Scientist: The target is the Activator of Hsp90 ATPase homologue 1/2-like C-terminal domain-containing protein from Tenacibaculum.

Target sequence: MKPVIVTRIINKSKSEVWNTITNHSKMIQWFFNNIPDFKPEVGFTTEFNVNSGERNFLHVWRVTEVNPQNKIVCEWKYPEYVDKSLWVTFELKKISTNSTEFKVEALGIEYFESFNIPEFKRESCEGGWSYFSDNLKSYLEK

Starting minibinder: SDEIAEAMLRRFRRLVDEASGERLSRLLDQAYGFQFAINARHPDNEELRAEMQDIKREIERRLESL

Computed backbone of the complex, before any changes:
């Protein structure tokens, strides 16, 4: 399977980026604004809805891997549609003391594309991640 | 932020204006992703959501005329 990949260089330290992508009160400033809770702990789960205007998307998340300061993997399920998982990875790489590469990888889109629902198309996924990644960069660099 | 959304919408409109055929079809898919993300970030900003919706409908009209 081929992941959807979006990468940004963020002019902040790896520690600052890590805290922003794993701390609930910061996450809701750049990401989904209605995430009810988040902990970067293996086994943590949460769920919330996003309405696109045309469809509802119940998100069910489970944290499956945490390598502090470096990587977090989260299983994303959309139980209204299919009993399959999207595996979303946030990975950080130090570029310099005050510059970090943020990469998101979403693996498993092929299981969802067969539903012919526009929001599950590869280009749609890439668009959404690009938007969120731009918001993350802006939030951190302000 | 609203500034990031506004900048994205301006850039996206330029891409849509320049595109046709398969390129335009792929932009429609991307537009659904942007709509989802705008709604997720700005659920109370009706103007932003409507602006993105208008772009999606314009792309759909152009594809139907092909």

Colleague: All the structures and binding changes here are computed predictions rather than measurements.

Scientist: What happens if the binder's Met8 goes to Asn and Phe36 to Leu?

Colleague: Predicted binding is reduced. In helix 1, Asn8 still meets the target's Tyr131. In helix 2, Leu36 keeps the target's Val50 and Phe57 and adds Ser52, but no longer reaches Phe32 or His59. Both substitutions remove hydrophobic surface, so either could be responsible.

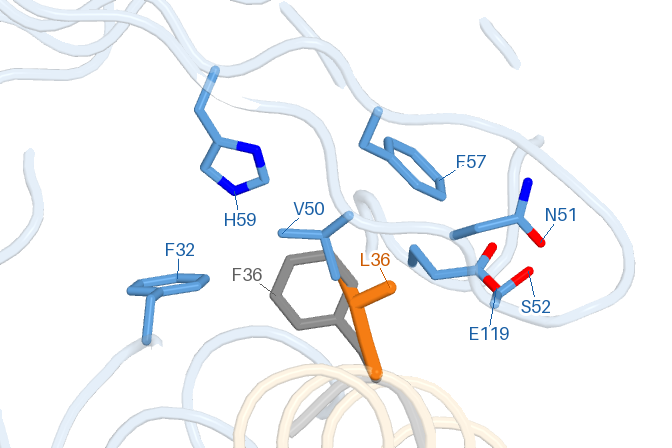
Phe36 to Leu near the target's Phe32, Val50 and Phe57, with the old side chain gray, the new one orange and target residues blue. These views use one predicted model apiece and draw its polar contacts as dashes; the description keeps to bonds found in a majority of the models.

Scientist: And Asn39 to Tyr with Arg41 to Asn, both in helix 2?

Colleague: That candidate is predicted to bind worse. Tyr39 rests against the target's Ser52 and Gly53, giving up hydrogen bonds to the backbone of Asn51 and Ser52. Asn41 retains Arg's bonds to the target's Gln29 and Phe31 backbone and adds bonds to Tyr131 and Asn135, but loses Ile28 and much of the longer side chain's packing.

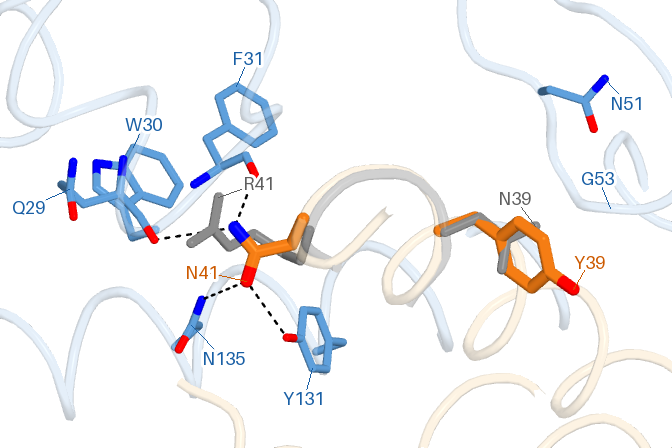
Arg41 to Asn and Asn39 to Tyr, with the target's Gln29, Phe31, Asn51, Gly53 and Tyr131.

Scientist: How about Asp29 to Lys and Lys56 to Arg?

Colleague: Predicted binding is unchanged, or nearly so. Despite reversing the charge, Lys29 stays against the target's Lys121 and also meets Glu123. Arg56, in helix 3, preserves the salt bridge to the target's Glu54, as another positive side chain can. The starting design remains the current lead.

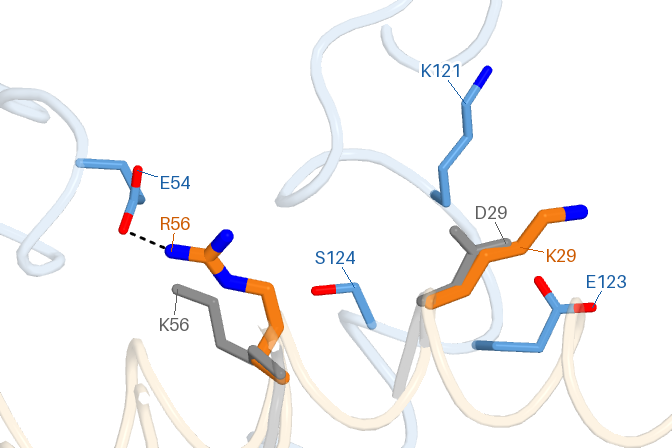
Asp29 to Lys and Lys56 to Arg, with the target's Glu54, Lys121 and Glu123.

Scientist: What do Arg26 to Lys and Ala40 to Gly do?

Colleague: Predicted affinity increases, and both carry forward into the current lead. Position 26 only grazes the target's Glu123 either way. Gly40 gives up Ala's contacts with the target's Phe32, Val50 and Phe132 while keeping a backbone-to-backbone hydrogen bond with Asn33. The contacts don't explain the gain, though dropping a methyl group might relieve crowding.

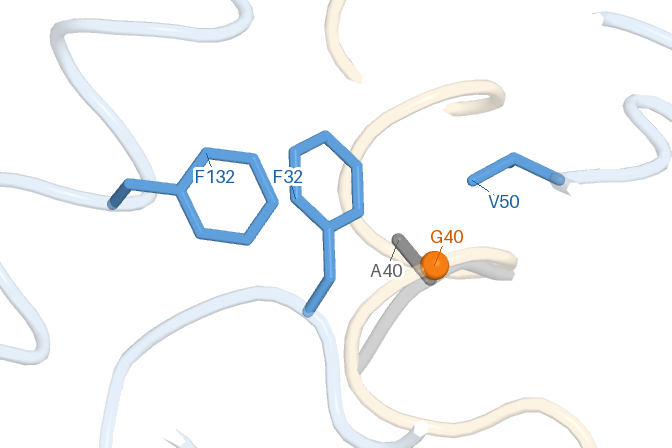
Ala40 to Gly beside the target's Phe32, Val50 and Phe132.

Scientist: On that background, what about Asp29 to Met and Arg41 to Gln?

Colleague: The pair is predicted to be deleterious. Met29 spreads from the target's Lys121 to Pro118 and Glu123. Gln41 forms hydrogen bonds with the target's Asn33, Tyr131 and Asn135, but loses those to the Ile28 and Phe31 backbone. The new contacts apparently don't compensate.

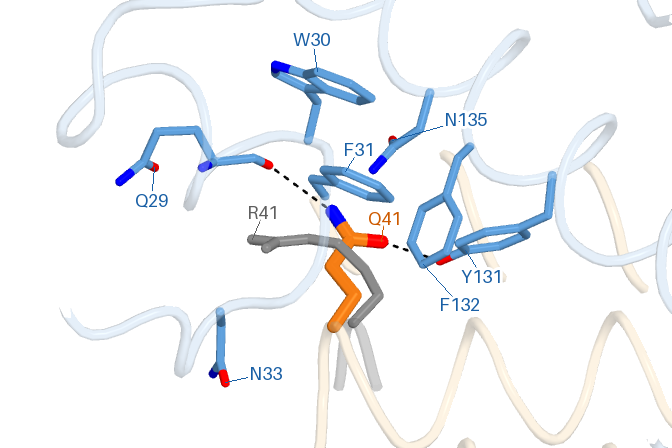
Arg41 to Gln among the target's Gln29, Phe31, Asn33, Tyr131 and Asn135.

Scientist: Take Ala5 to Arg, Phe36 to Thr, His42 to Gln and Lys56 to Glu.

Colleague: Predicted binding is greatly reduced. No reliable bound arrangement emerges, so only the old contacts offer clues. Ala5 and His42 both engaged the target's Tyr131, and Phe36 covered a largely hydrophobic patch that small, polar Thr may fill poorly. Glu56 could also repel the target's Glu54.

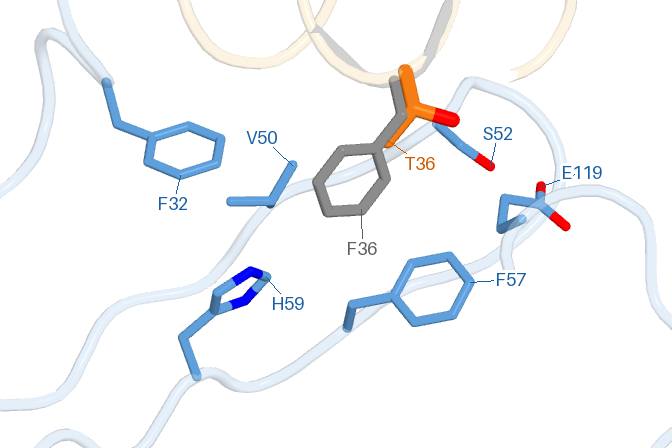
Phe36 to Thr, with the target's Phe32, Val50, Phe57 and His59.

Scientist: What about Ile38 to Thr with Arg41 to Asn?

Colleague: These are predicted to be roughly neutral, so the current lead stays. Thr38 touches the target's Tyr131, as Ile did. Asn41 again bonds to the target's Gln29 and Phe31 backbone and to Tyr131 and Asn135. Its amide both donates and accepts hydrogen bonds, which may let it stand in for Arg.

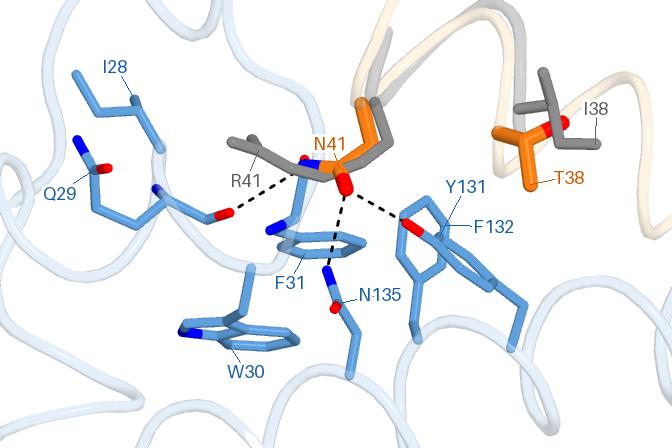
Arg41 to Asn and Ile38 to Thr, with the target's Gln29, Phe31, Tyr131 and Asn135.

Scientist: And Asp29 to Arg with Lys56 to Ser?

Colleague: Predicted affinity decreases. Arg29 leaves the target's Lys121 for a salt bridge with Glu123, while the short, uncharged Ser56 loses the bridge to Glu54. The binder's Gly33 and Asn39 also lose hydrogen bonds involving backbone atoms, which may help outweigh the new charge pair.

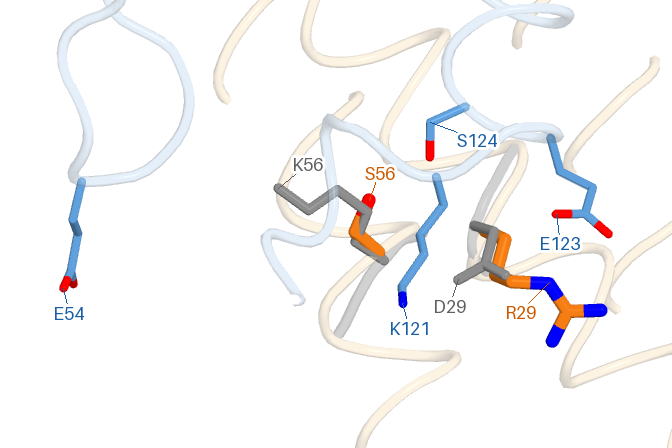
Arg29 replacing Asp and Ser56 replacing Lys, with the target's Glu54, Lys121 and Glu123.

Scientist: How does a candidate fare with Lys26 to Phe, Phe36 to Val, Ala37 to Leu and Arg41 to Ala?

Colleague: It is predicted to bind far worse. Phe26 leans on the target's Glu123, and Leu37 meets the same Gly128, Tyr131 and Phe132 as Ala did. Val36 retains only the target's Val50 and Phe57, and Ala41 has no side-chain groups to replace Arg's hydrogen bonds. Weakening those two positions together is a plausible cause.

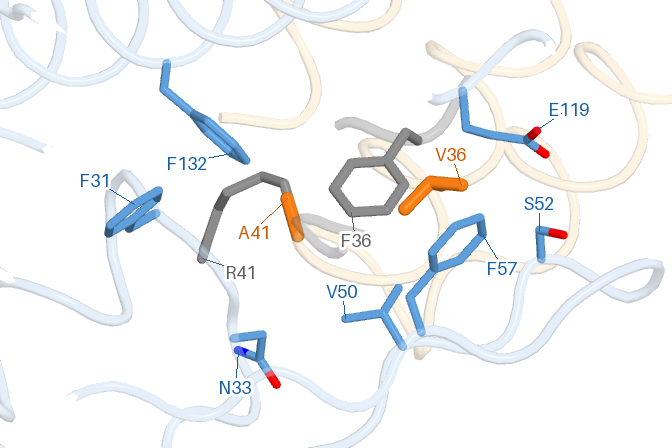
Arg41 to Ala and Phe36 to Val, with the target's Phe31, Val50, Phe57 and Phe132.

Scientist: What about Ile4 to Val, Gln30 to Arg, Phe36 to Leu and Arg41 to Asn?

Colleague: Predicted binding is improved, and this becomes the current lead with all four substitutions. Val4 trades the target's Ser138 for Tyr131 and Asp134, keeping Asn135. Where Gln30 made only glancing contact, Arg30 forms a salt bridge with the target's Glu123 and a hydrogen bond to Ser130. Leu36 and Asn41 sit much as in earlier candidates. Since neither accompanied a gain there, Arg30 is an appealing explanation, but its effect isn't isolated.

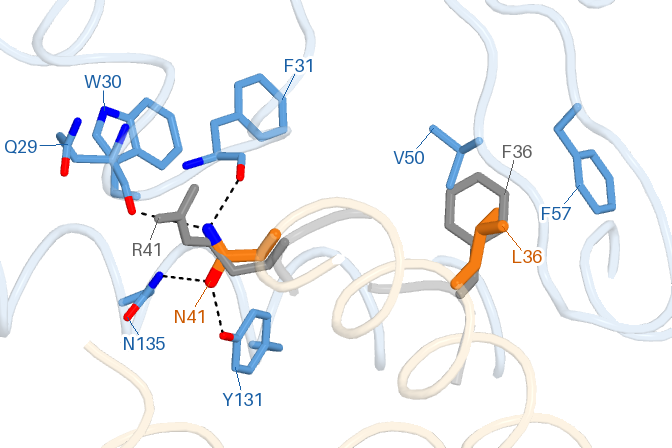
Arg41 to Asn and Phe36 to Leu, with the target's Gln29, Phe31, Val50, Phe57 and Tyr131.

Scientist: From there, Gly40 to Pro and Asn41 to Tyr?

Colleague: Predicted affinity decreases sharply. The backbone bond from position 40 to the target's Asn33 disappears, and Tyr41 abandons Asn's partners for the target's Asn34 and Asn49. Proline lacks a backbone NH and can distort a helix, while Tyr may be too bulky for the old site.

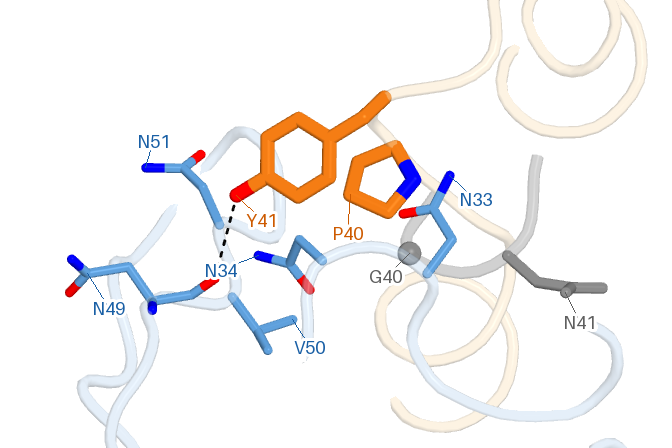
Asn41 to Tyr and Gly40 to Pro near the target's Asn33, Asn34 and Asn49, with the old binder laid onto the new pose.

Scientist: Consider Met8 to His, Asp29 to Phe, Phe34 to Tyr and Leu36 to Tyr.

Colleague: Together they are predicted to be deleterious. His8 gains a hydrogen bond to the target's Asp134, Tyr36 gains one to His59 along with broader packing, and Phe29 swaps Glu123 for Pro118. However, Tyr34 loses the target's Tyr131, and the binder's Arg30 loses its salt bridge to Glu123. Local gains may come at a cost elsewhere along the helix.

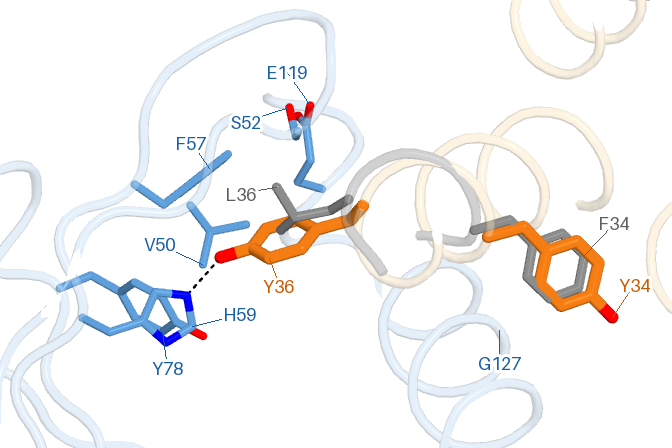
Leu36 to Tyr and Phe34 to Tyr, with the target's Val50, Phe57, His59 and Gly127.

Scientist: And Val4 to Ile, Tyr32 to His, Phe34 to Thr and Ala37 to Ile?

Colleague: Predicted binding is strongly reduced. Ile4 returns to its original contacts, and His32 keeps the target's Pro118 and Glu119. Thr34 loses Phe's hold on the target's Gly127 and Tyr131, while Ile37 puts a branched side chain against Gly128, Tyr131 and Phe132. The binder's Gly40 also loses its backbone bond, perhaps because the extra bulk shifts the helix.

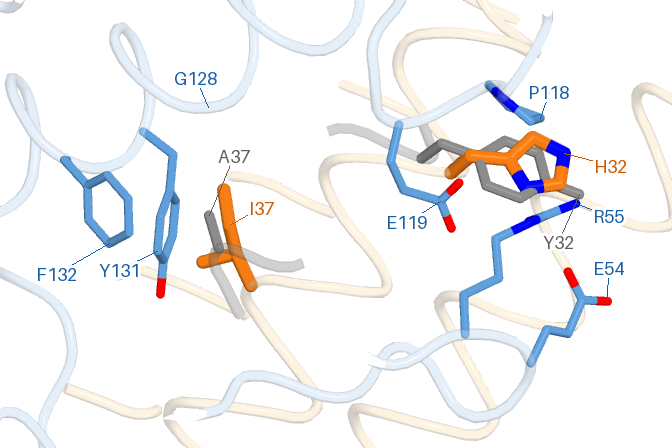
Tyr32 to His and Ala37 to Ile, with the target's Pro118, Glu119, Gly128, Tyr131 and Phe132.

Scientist: What happens with Tyr32 to Arg and Gly40 to Glu?

Colleague: The candidate is predicted to bind much worse, and its placement is too uncertain to assign contacts. Arg32 removes the ring that lay against the target's Pro118 and Glu119. Glu40 may force a charged side chain into the close approach to the target's Asn33.

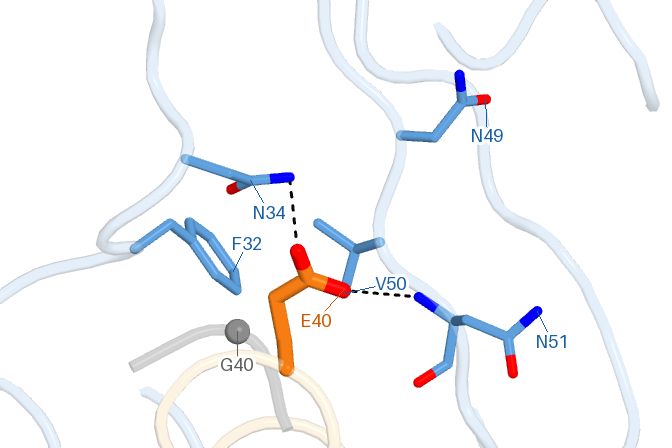
Gly40 to Glu, with the target's Phe32, Asn34 and Val50.

Scientist: How about Phe34 to Tyr, Leu36 to Ile, Gly40 to Ala and Gln53 to Ala?

Colleague: Predicted affinity decreases. Tyr34 again loses the target's Tyr131, and Ile36 slips off Val50 and Phe57, touching Ser52 and Glu119 instead. Ala40 keeps its backbone bond and meets the target's Phe32, while Ala53 loses only faint contacts. Leaving the hydrophobic patch at position 36 could be the main cost.

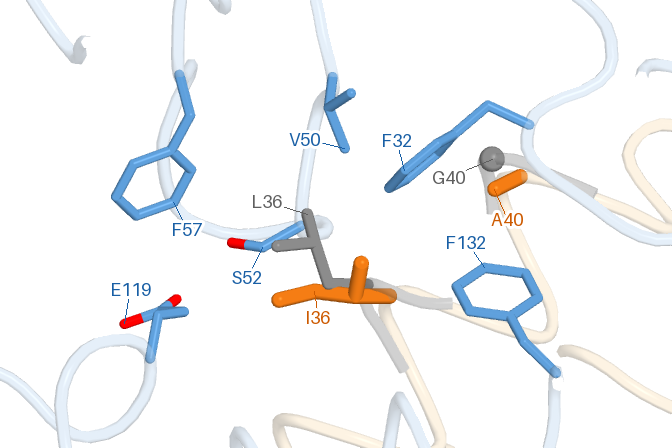
Leu36 to Ile and Gly40 to Ala, with the target's Phe32, Val50, Ser52, Phe57 and Glu119.

Scientist: And Gly33 to Ala with Gly40 to Ser?

Colleague: Predicted binding is greatly reduced. Ala33 touches the target's Ser124 but loses Gly's backbone hydrogen bond to it. Ser40 still bonds to the target's Asn33 and presses against Phe32, while the binder's Val4 and Ala5 lose Tyr131. Even small side chains at these close approaches may disturb how the binder sits.

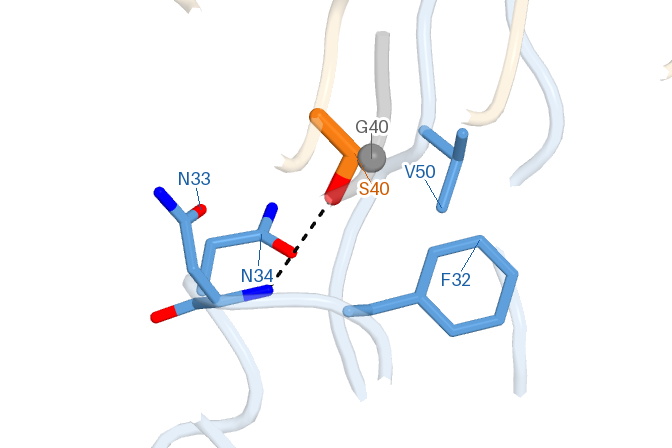
Gly40 to Ser beside the target's Phe32, Asn33 and Val50.

Scientist: What about Phe34 to Tyr with Asn39 to Phe?

Colleague: Predicted binding is essentially unchanged, and the current lead stays. Tyr34 keeps only the target's Gly127. Phe39 exchanges hydrogen bonds to the target's Asn51 and Ser52 backbone for packing against Ser52 and Gly53, while the binder's Gln35 picks up a bond to Ser52. Those lost contacts therefore seem replaceable, and may not explain the earlier declines.

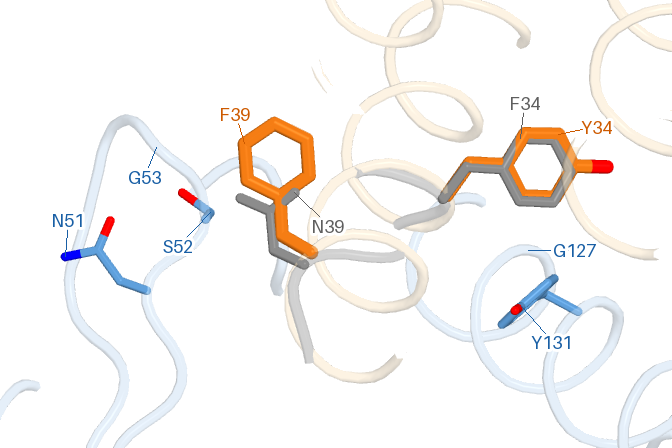
Asn39 to Phe and Phe34 to Tyr, with the target's Ser52, Gly53, Gly127 and Tyr131.

Scientist: Which design comes out best overall?

Colleague: The one combining Ile4 to Val, Arg26 to Lys, Gln30 to Arg, Phe36 to Leu, Ala40 to Gly and Arg41 to Asn. It is predicted to bind better than the starting design, with a confidently modelled interface.

Its sequence: SDEVAEAMLRRFRRLVDEASGERLSKLLDRAYGFQLAINGNHPDNEELRAEMQDIKREIERRLESL

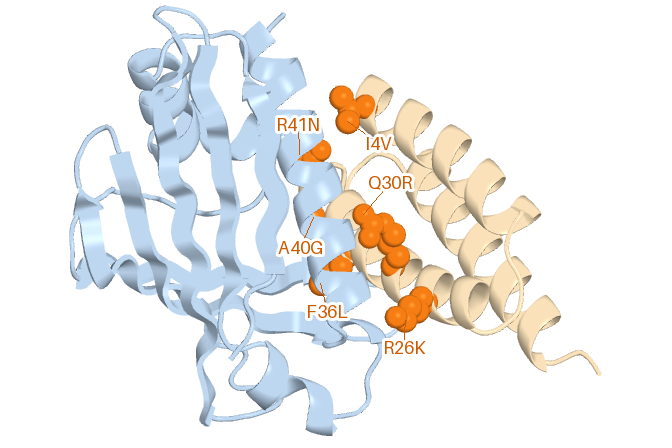
The whole final complex, with the target pale blue, the binder pale orange and side chains that differ from the start as orange spheres.

Scientist: So what does this target want from a binder?

Colleague: The predictions favor an interface carried by helix 2, though substitutions came in groups and individual roles are inferred. That helix does best with Gly33 and Gly40 approaching the target's Ser124 and Asn33, and a small Ala37 against Tyr131 and Phe132. It uses aromatic rings at 32 and 34, and Leu or Phe at 36 to cover the target's Val50 and Phe57. At 41, Asn or Arg can bond to the target's Gln29 and Phe31 backbone.

Around that core, the predictions favor Arg30 facing the target's Glu123, a positive residue at 56 facing Glu54, and small hydrophobic residues at 4 and 5 beside Tyr131. Positions 38 and 39 look more tolerant. They argue against adding bulk at 33, 37 or 40, using Thr, Val or Ile at 36, or giving up the backbone hydrogen bonds made by 41.